The binder covers a surface that runs from an arginine-rich helix, across loops carrying exposed aromatic and other nonpolar side chains, to a second positively charged patch. This surface belongs to a glutamate synthase alpha subunit C-terminal domain-containing protein from Syntrophomonadaceae. The binder, a 63-residue miniprotein, meets it with its second and third helices and the loop between them.

Target: MSVTINAAAMDYRELNRSIREMSKTRQTHITLNNVNGQRYIGNALQGEEMVVINGVPGNDLGMFIDGPSLIVNGNVQDSAANTMNNGLLVVGGNAGDTLGYGMRGGEVYIKGNVGYRAGIHMKEYGLKKPLLVIGGTAGDFLGEYMAGGTVVVFNLDNEICPVGDFCGAGMHGGIMLVRGQADLSCYRDLNIIPPDENDLELLNMVAVKYENYFDRMVPAITGSDYLKIIPQNNRPYRELYVGI

Starting binder: MKKSFSRKEIKKLVEEFEKALDKGKSRKEVIKDILLLWDKIDSDEDVDFFFKKIQDIFLKADR

Backbone model:
């Protein structure tokens, strides 16, 4: 119940058509070889198939995906898991910008680093809570306009500032859990509290999954190693207003 | 043989999907219809337009 597709010399239309045809024939494992920049890979797929991608998918990998698992043996580009409803994305390398744009369910695991605006517009829907897990660091605007779900930054290379500028800009729901103790100046103007017991349970489960997906260990989860970022007050400069 | 959608027809399709979402059609149902339709969009620019507009209505419906 597996098939291999050679993506060499296929454009994004041909590749996605082939994937959809294999999904219809009860293929539970689809391997794509020689992937080189084709966009929209796996767009809008529903079901429970696993798609293994050898190479570098183009933008919008897994856009609108609802159930399948996408396993990438390499880097991904911009907007991976764009508008994901459910499913799994596992990336054995780095991701570009806008990772998880508008996710409302499913899980994304990135072994390495991510670019700008990861988790932008992430939200919850019904009982679904999207999860975005970053093994390394994130660029500017992590969690911008986030309304729900969870972002985890393991910072496994122990960078002093594992997130960029404007982290949590416009954030009004959800949480971000960032491993790092050193320099709180990286987190200026953020609402930061220690993780609670539910957060530690989540971190432990996520760490086990991360270690299962990648050949990289997560240090034992200790609450004092993590910062929990939650939404700011509704009004900037709250000290200027009375009775809010 | 092969019928392709014009930009105007794509806009109308997106409007129909938005109305369906407003009336309670699930995203899962709309996604199924999307899988049937994008092969009928000829130009890369129109595919990009279509998916951008579908994203817009999904994110709007989530509010």
């Amino acid at each position: 119940m597996s098939v291999t597709i050679n993506a060499a010399a296929m454009d994004y239309r041909e590749l996605n058509r082939s994937i959809r045809e294999m999904s219809k024939t009860r293929q539970t494992h689809i391997t794509l070889n020689n992937v080189n920049g084709q966009r929209y890979i796996g767009n809008a797929l529903q079901g429970e198939e696993m798609v293994v991608i050898n190479g570098v998918p183009g933008n919008d990998l897994g856009m609108f995906i609802d159930g399948p698992s996408l396993i990438v043996n390499g880097n991904v580009q911009d907007s991976a898991a764009n508008t994901m409803n459910n499913g799994l994305l596992v990336v054995g390398g780095n991701a570009g910008d806008t990772l998880g744009y508008g996710m409302r369910g499913g899980e994304v695991y990135i072994k390495g680093n991510v670019g700008y605006r990861a988790g932008i517009h992430m939200k919850e829907y019904g009982l679904k809570k999207p999860l975005l897990v970053i093994g390394g660091t994130a660029g500017d605007f992590l969690g911008e306009y986030m309304a729900g779900g969870t972002v985890v930054v393991f910072n496994l290379d122990n960078e002093i500032c594992p997130v960029g500028d404007f982290c949590g800009a416009g954030m009004h729901g959800g949480i971000m859990l960032v491993r790092g103790q050193a320099d709180l100046s990286c987190y200026r103007d953020l609402n930061i509290i220690p993780p609670d017991e539910n957060d530690l349970e989540l971190l432990n489960m996520v760490a086990v999954k991360y270690e299962n997906y990648f050949d990289r260990m997560v240090p034992a989860i200790t609450g004092s190693d993590y910062l929990k970022i939650i939404p700011q007050n509704n009004r900037p400069y709250r000290e200027l207003y009375v009775g809010i | 043989m092969k019928k392709s959608f014009s930009r105007k027809e794509i806009k109308k399709l997106v409007e129909e999907f938005e109305k369906a979402l407003d009336k309670g059609k699930s995203r899962k149902e709309v996604i199924k219809d999307i899988l049937l339709l994008w092969d009928k969009i000829d130009s890369d620019e129109d595919v990009d337009f279509f998916f951008k507009k579908i994203q817009d209505i999904f994110l709007k419906a989530d509010r």

All structures and binding changes described here come from computation, not from laboratory measurement. Each design is made from the best one so far, called the reference, and compared with it.

## Design 1: D62Q

The D62Q variant and the reference, here the starting binder, are predicted to bind about equally. The binder's D62 forms salt bridges with target R104 and K123, whereas neutral glutamine only grazes target Y125. New hydrogen bonds from the binder's backbone at F58 and L59 to target K123 may compensate. The mutation is not kept.

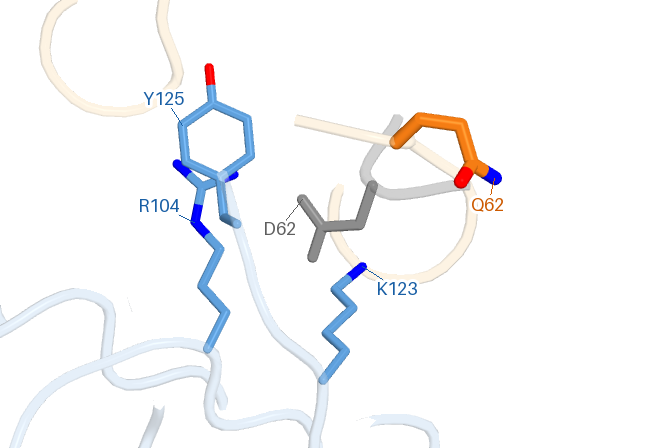
D62Q beside target R104, K123 and Y125, with the old side chain gray, the new one orange and target residues blue. In every panel, a dashed line is a polar contact in that particular model; the text counts only contacts that most of the models share.

## Design 2: K28S

On this prediction, K28S makes binding stronger. Serine keeps the backbone hydrogen bond to target Q46 and trades lysine's salt bridge with target D66 for hydrogen bonds to both D66 and N85. The binder's I31 also gains contact with target D66, and its I34 with target A44, suggesting that a short polar side chain lets the second helix sit more snugly. This design becomes the reference.

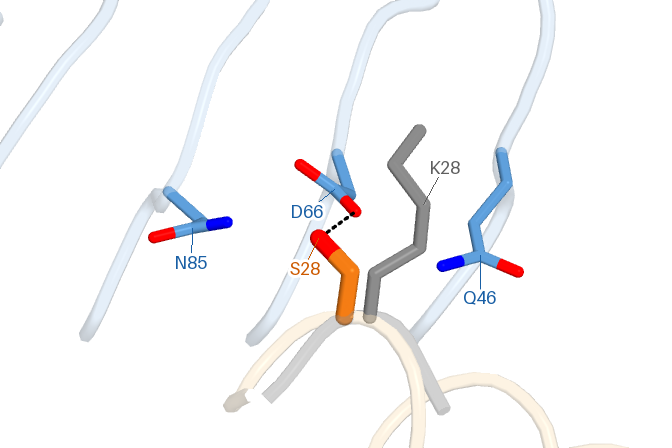
K28S with target Q46, D66 and N85.

## Design 3: L35F

Carrying L35F, the binder forms a modelled interaction that roughly matches the reference's. Leucine lies against target R20 and A44, and the larger ring reaches K24 and L45 as well. The wider contact brings no evident benefit, so the reference stands.

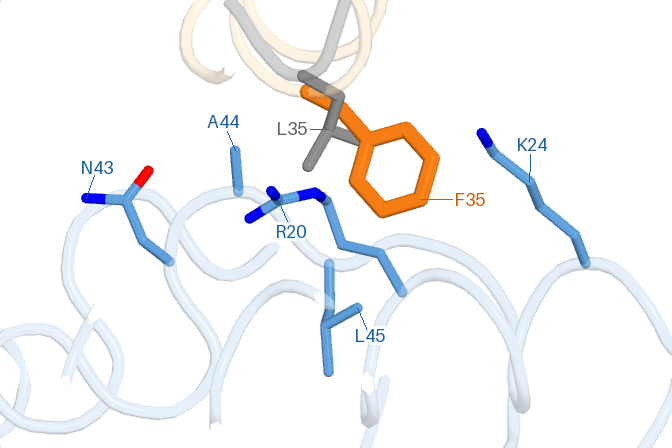
L35F with target R20, K24, A44 and L45.

## Design 4: L35F+V47L+I54M

Predicted engagement of the target intensifies with L35F+V47L+I54M. The binder's F35 again spreads over target R20, K24, A44 and L45. Its L47 keeps valine's contact with target Y12 but leaves Y40, while M54 rests on target F64 as isoleucine did. The binder's W38 gains a hydrogen bond to target N43.

Since L35F alone makes little difference, the gain probably involves one or both of the other mutations, perhaps through a better nonpolar fit. All three pass into the new reference.

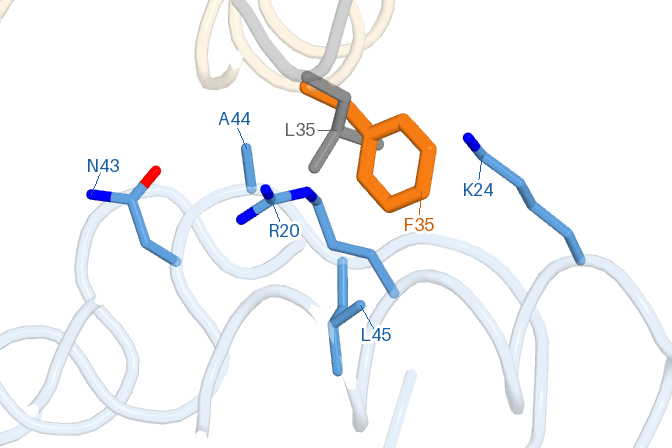
L35F in the combined design, with target R20, K24, A44 and L45.

## Design 5: D42G+F58R+D62T

Benchmarked against the reference, D42G+F58R+D62T ranks far lower for predicted binding and is dropped. Binder position 42 only brushes target R13 either way. Arginine at 58 keeps contact with target T83 but loses F64, and threonine at 62 gives up target R104 and K123.

Because D62Q was tolerated, F58R is the likelier cause: it replaces a ring with a positive charge beside a nonpolar patch. The mutations are not separated, however, and glycine could also loosen the binder's loop.

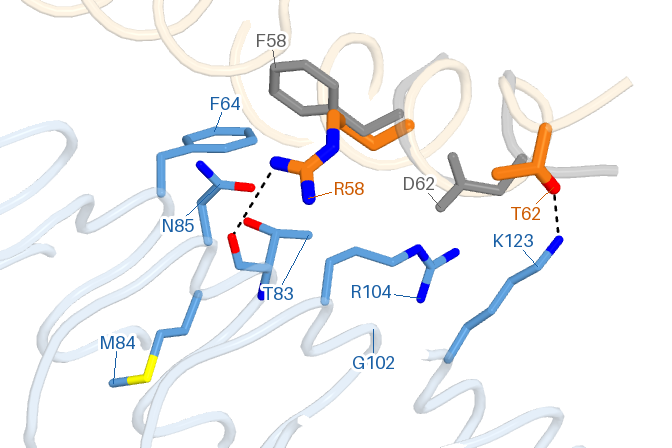
F58R and D62T with target F64, T83, R104 and K123.

## Design 6: F35E

F35E and the reference bind about the same in the model. Glutamate retains contact with target R20, without forming a salt bridge, and loses K24, A44 and L45. The ring's broad footprint appears dispensable, though the reference keeps F35.

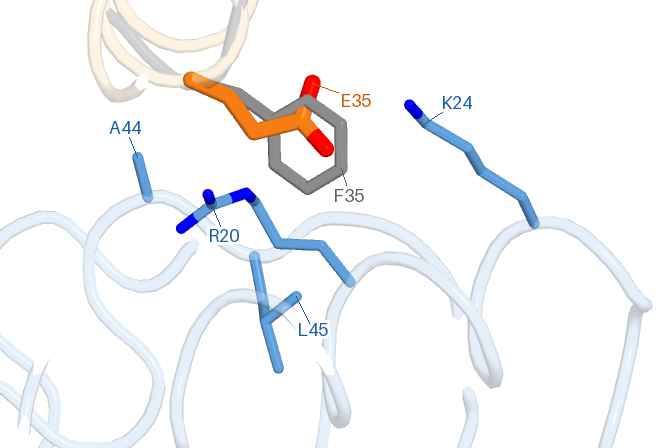
F35E with target R20, K24, A44 and L45.

## Design 7: F35A

F35A is expected to leave binding essentially unchanged. Alanine scarcely reaches target R20 and A44, and the ring's other contacts disappear. With leucine, phenylalanine, glutamate and alanine all tolerated, binder position 35 seems to contribute little. The reference stays.

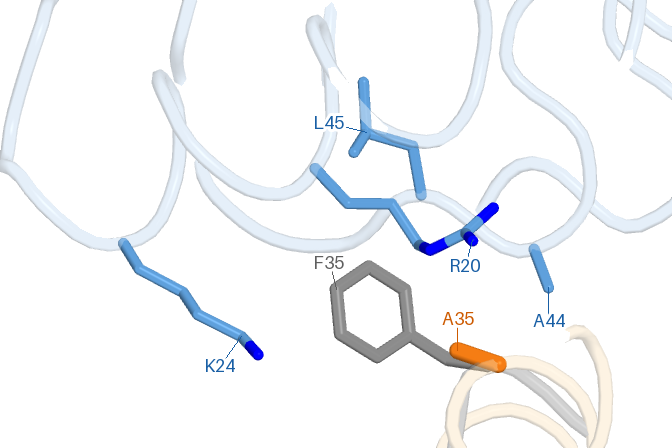
F35A with target R20, K24, A44 and L45.

## Design 8: I34V

With I34V, the computed interaction is on a par with the reference's. Valine is one carbon smaller yet still meets target A44 and F64, although the binder's I31 loses touch with F64. A smaller branched side chain apparently suffices, but it is not adopted.

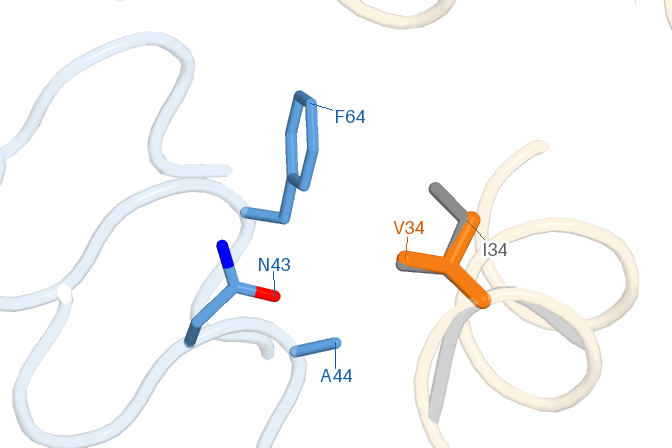
I34V with target N43, A44 and F64.

## Design 9: I31Q+W38I+F51L

Modelled engagement wanes sharply with I31Q+W38I+F51L. The binder's I31 spans target A44, Q46, F64, D66 and N85; glutamine keeps only F64, hydrogen bonding to its backbone. The binder's W38 lies among target Y12, N16, R20, Y40 and N43, of which isoleucine retains just R20. Leucine at 51 preserves most of phenylalanine's contacts, losing target N43.

The shrunken footprints at 31 and 38 plausibly explain the fall, though neither is isolated. The design is discarded.

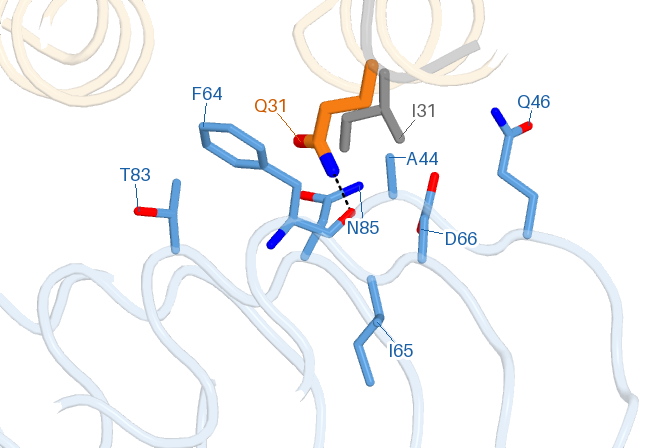
I31Q with target A44, Q46, F64, D66 and N85.

## Design 10: I31V

I31V ranks about level with the reference for predicted binding. Valine holds target A44 and Q46 while releasing F64, D66 and N85, and the binder's S28 loses its hydrogen bond to N85. Isoleucine's full reach thus seems unnecessary when the replacement stays nonpolar. The reference is retained.

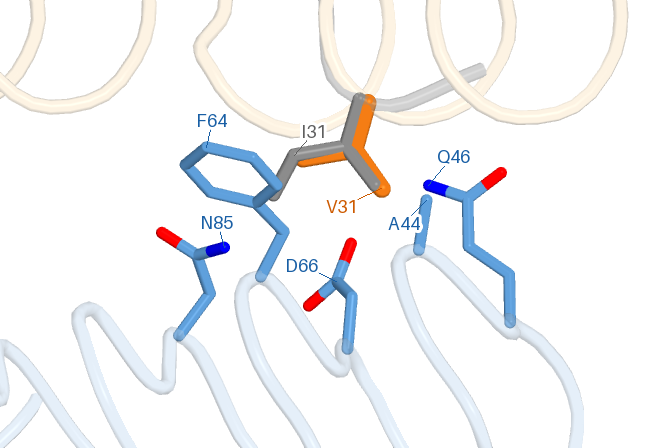
I31V with target A44, Q46, F64, D66 and N85.

## Design 11: S28N+L59V+D62E

Set beside the reference, S28N+L59V+D62E is predicted to bind much the same. Asparagine keeps the backbone bond to target Q46 but not serine's bonds to D66 and N85. Glutamate, despite its charge, loses the salt bridge to target R104 and only skims Y125. Valine stays on target Y101, adding contact with H121 and a backbone bond to K123. Gains may offset losses here, and none of the mutations is kept.

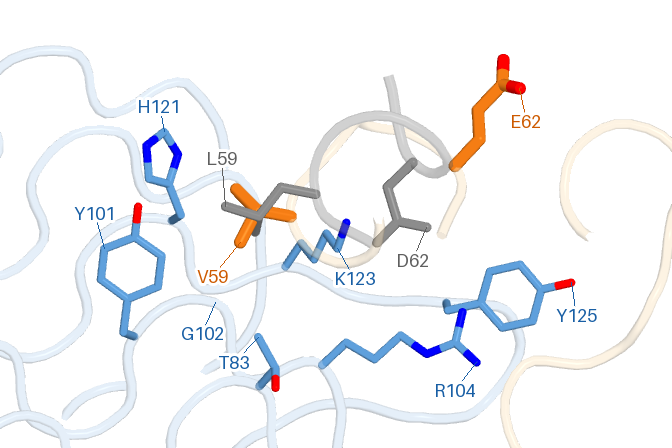
L59V and D62E with target Y101, R104, H121, K123 and Y125.

## Design 12: I34V+D39L+L47A

On this prediction, I34V+D39L+L47A makes binding much weaker. Leucine at 39 touches target R17 but cannot replace aspartate's salt bridges to R17 and R20. Alanine at 47 loses target Y12, and valine at 34 now hardly meets target F64 and leaves A44. As I34V alone is tolerated, the lost charge pairing, the lost tyrosine contact or both are probably responsible. The reference stands.

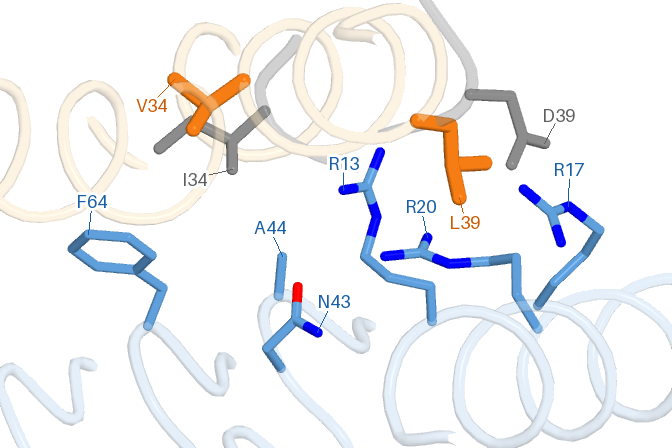
D39L and I34V with target R17, R20, A44 and F64.

## Design 13: L59T

Carrying L59T, the binder is computed to hold the target about as well as the reference does. Threonine keeps leucine's contact with target Y101 and adds G102 and a backbone bond to R104, while the binder's D62 loses its salt bridge to R104. This end of the helix seems able to exchange contacts at little cost. L59T is not carried forward.

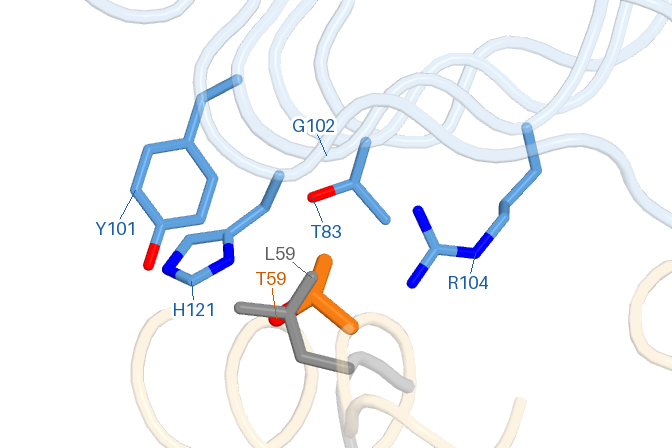
L59T with target Y101, G102 and R104.

## Design 14: R27Y+F35I+M54Y

Predicted engagement weakens with R27Y+F35I+M54Y. Tyrosine at 27 removes a positive charge near target R104, hydrogen bonds to the target backbone at F64 and T83, and settles against D66 and N85. It may displace its binder neighbors, since S28 and I31 both lose target N85, and I31 also loses D66.

Isoleucine at 35 keeps only target R20 and A44, at a position that has been forgiving. Tyrosine at 54 still meets target F64 but may be too bulky or polar. The cause remains unresolved, and the design is set aside.

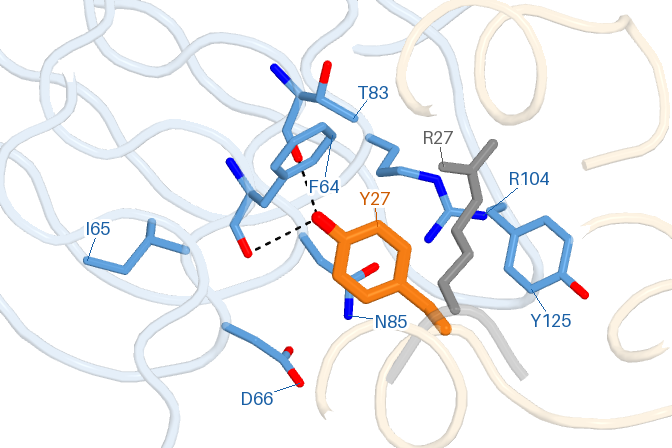
R27Y with target F64, D66, T83, N85 and R104.

## Design 15: W38V+I41E+M54F

W38V+I41E+M54F falls far below the reference in predicted binding. The model cannot place this binder reliably, so its contacts are unknown. In the reference, W38 has an extensive site around target Y40, the backbone of I41 bonds to target R13, and M54 meets target F64. Losing tryptophan is a plausible cause, as in design 9, but both designs carry other changes. The reference remains.

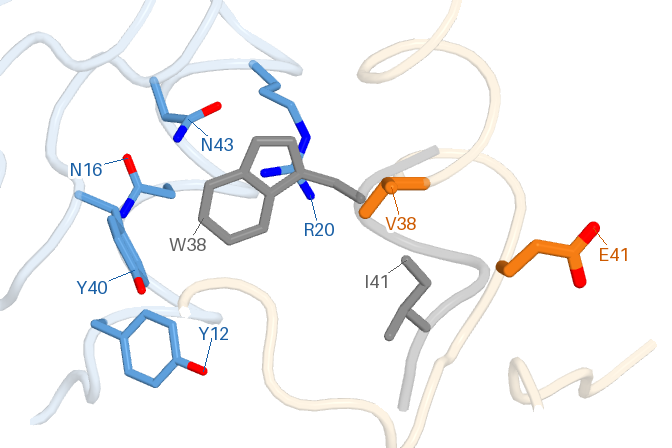
W38V and I41E, with the variant laid onto the earlier design's pose, and target Y12, N16, R20, Y40 and N43.

## Design 16: D44H+F51Y+M54Q

The D44H+F51Y+M54Q variant is predicted to bind far more weakly than the reference. Histidine keeps the hydrogen bond to target Y12 but loses aspartate's salt bridge to R13. Tyrosine preserves phenylalanine's contacts and bonds to target N43, while the binder's W38 loses its own bond to N43 and its D39 loses the bridge to target R20. Glutamine puts a polar group against target F64. Weaker charge pairing and added polarity on a nonpolar patch could both contribute. The design is dropped.

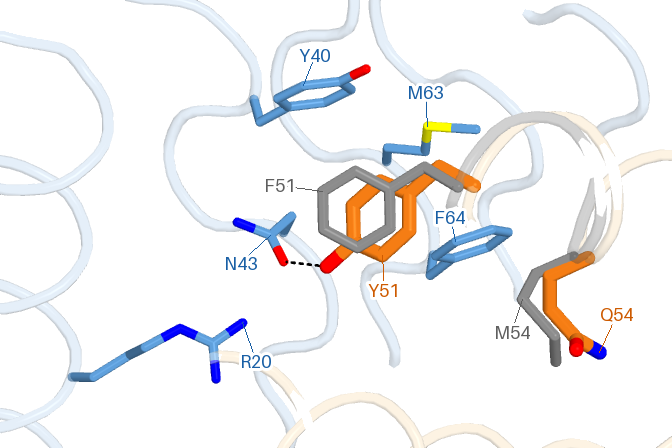
F51Y and M54Q with target Y40, N43, M63 and F64.

## Design 17: R27E

R27E would leave binding little changed, according to the prediction. Glutamate turns a like-charge encounter with target R104 into a salt bridge and keeps contact with target Y125. However, the binder's D62 loses its own bridge to R104, so one pairing may simply replace another. The mutation is not kept.

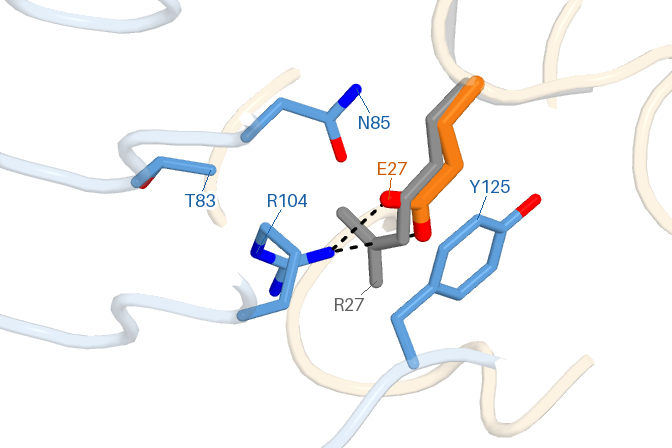
R27E with target R104 and Y125.

## What the target asks of a binder

The best design overall is design 4, carrying K28S+L35F+V47L+I54M. It is predicted to bind better than the starting binder, with a confidently modelled interface.

Final binder: MKKSFSRKEIKKLVEEFEKALDKGKSRSEVIKDIFLLWDKIDSDEDLDFFFKKMQDIFLKADR

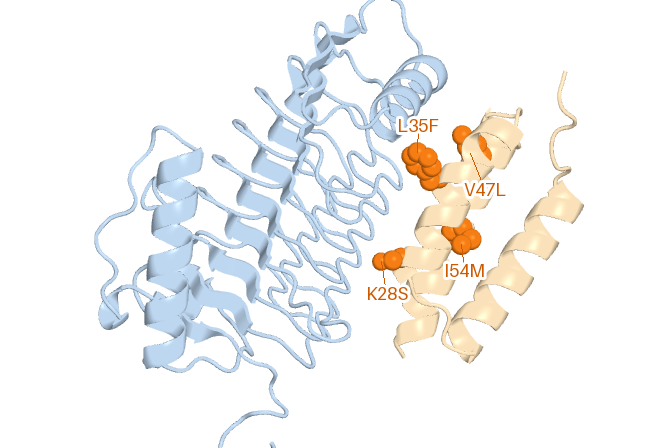
The final complex, with the target pale blue, the binder pale orange and side chains that differ from the start as orange spheres.

The predictions favor a nonpolar center with acidic residues alongside. On the binder, W38 supplies a large ring between target Y12, R20 and Y40, with L47 also covering Y12. The binder's I31, I34, F51, M54 and F58 surround target F64, and valine is tolerated at either 31 or 34. Its D39 and D44 pair with target R17, R20 and R13, while D48, never varied, pairs with target R39. At binder position 28, serine is favored over lysine beside target D66 and N85, the only predicted gain traced to a single mutation.

Binder positions 27, 35, 59 and 62 each accept a change of chemistry, and extra contacts there need not improve predicted binding. The changes to avoid are shrinking W38 or L47, removing the acids at 39 and 44, and placing polar or charged side chains against target F64. These cautions come from combined mutations, so the cost of each alone remains an inference.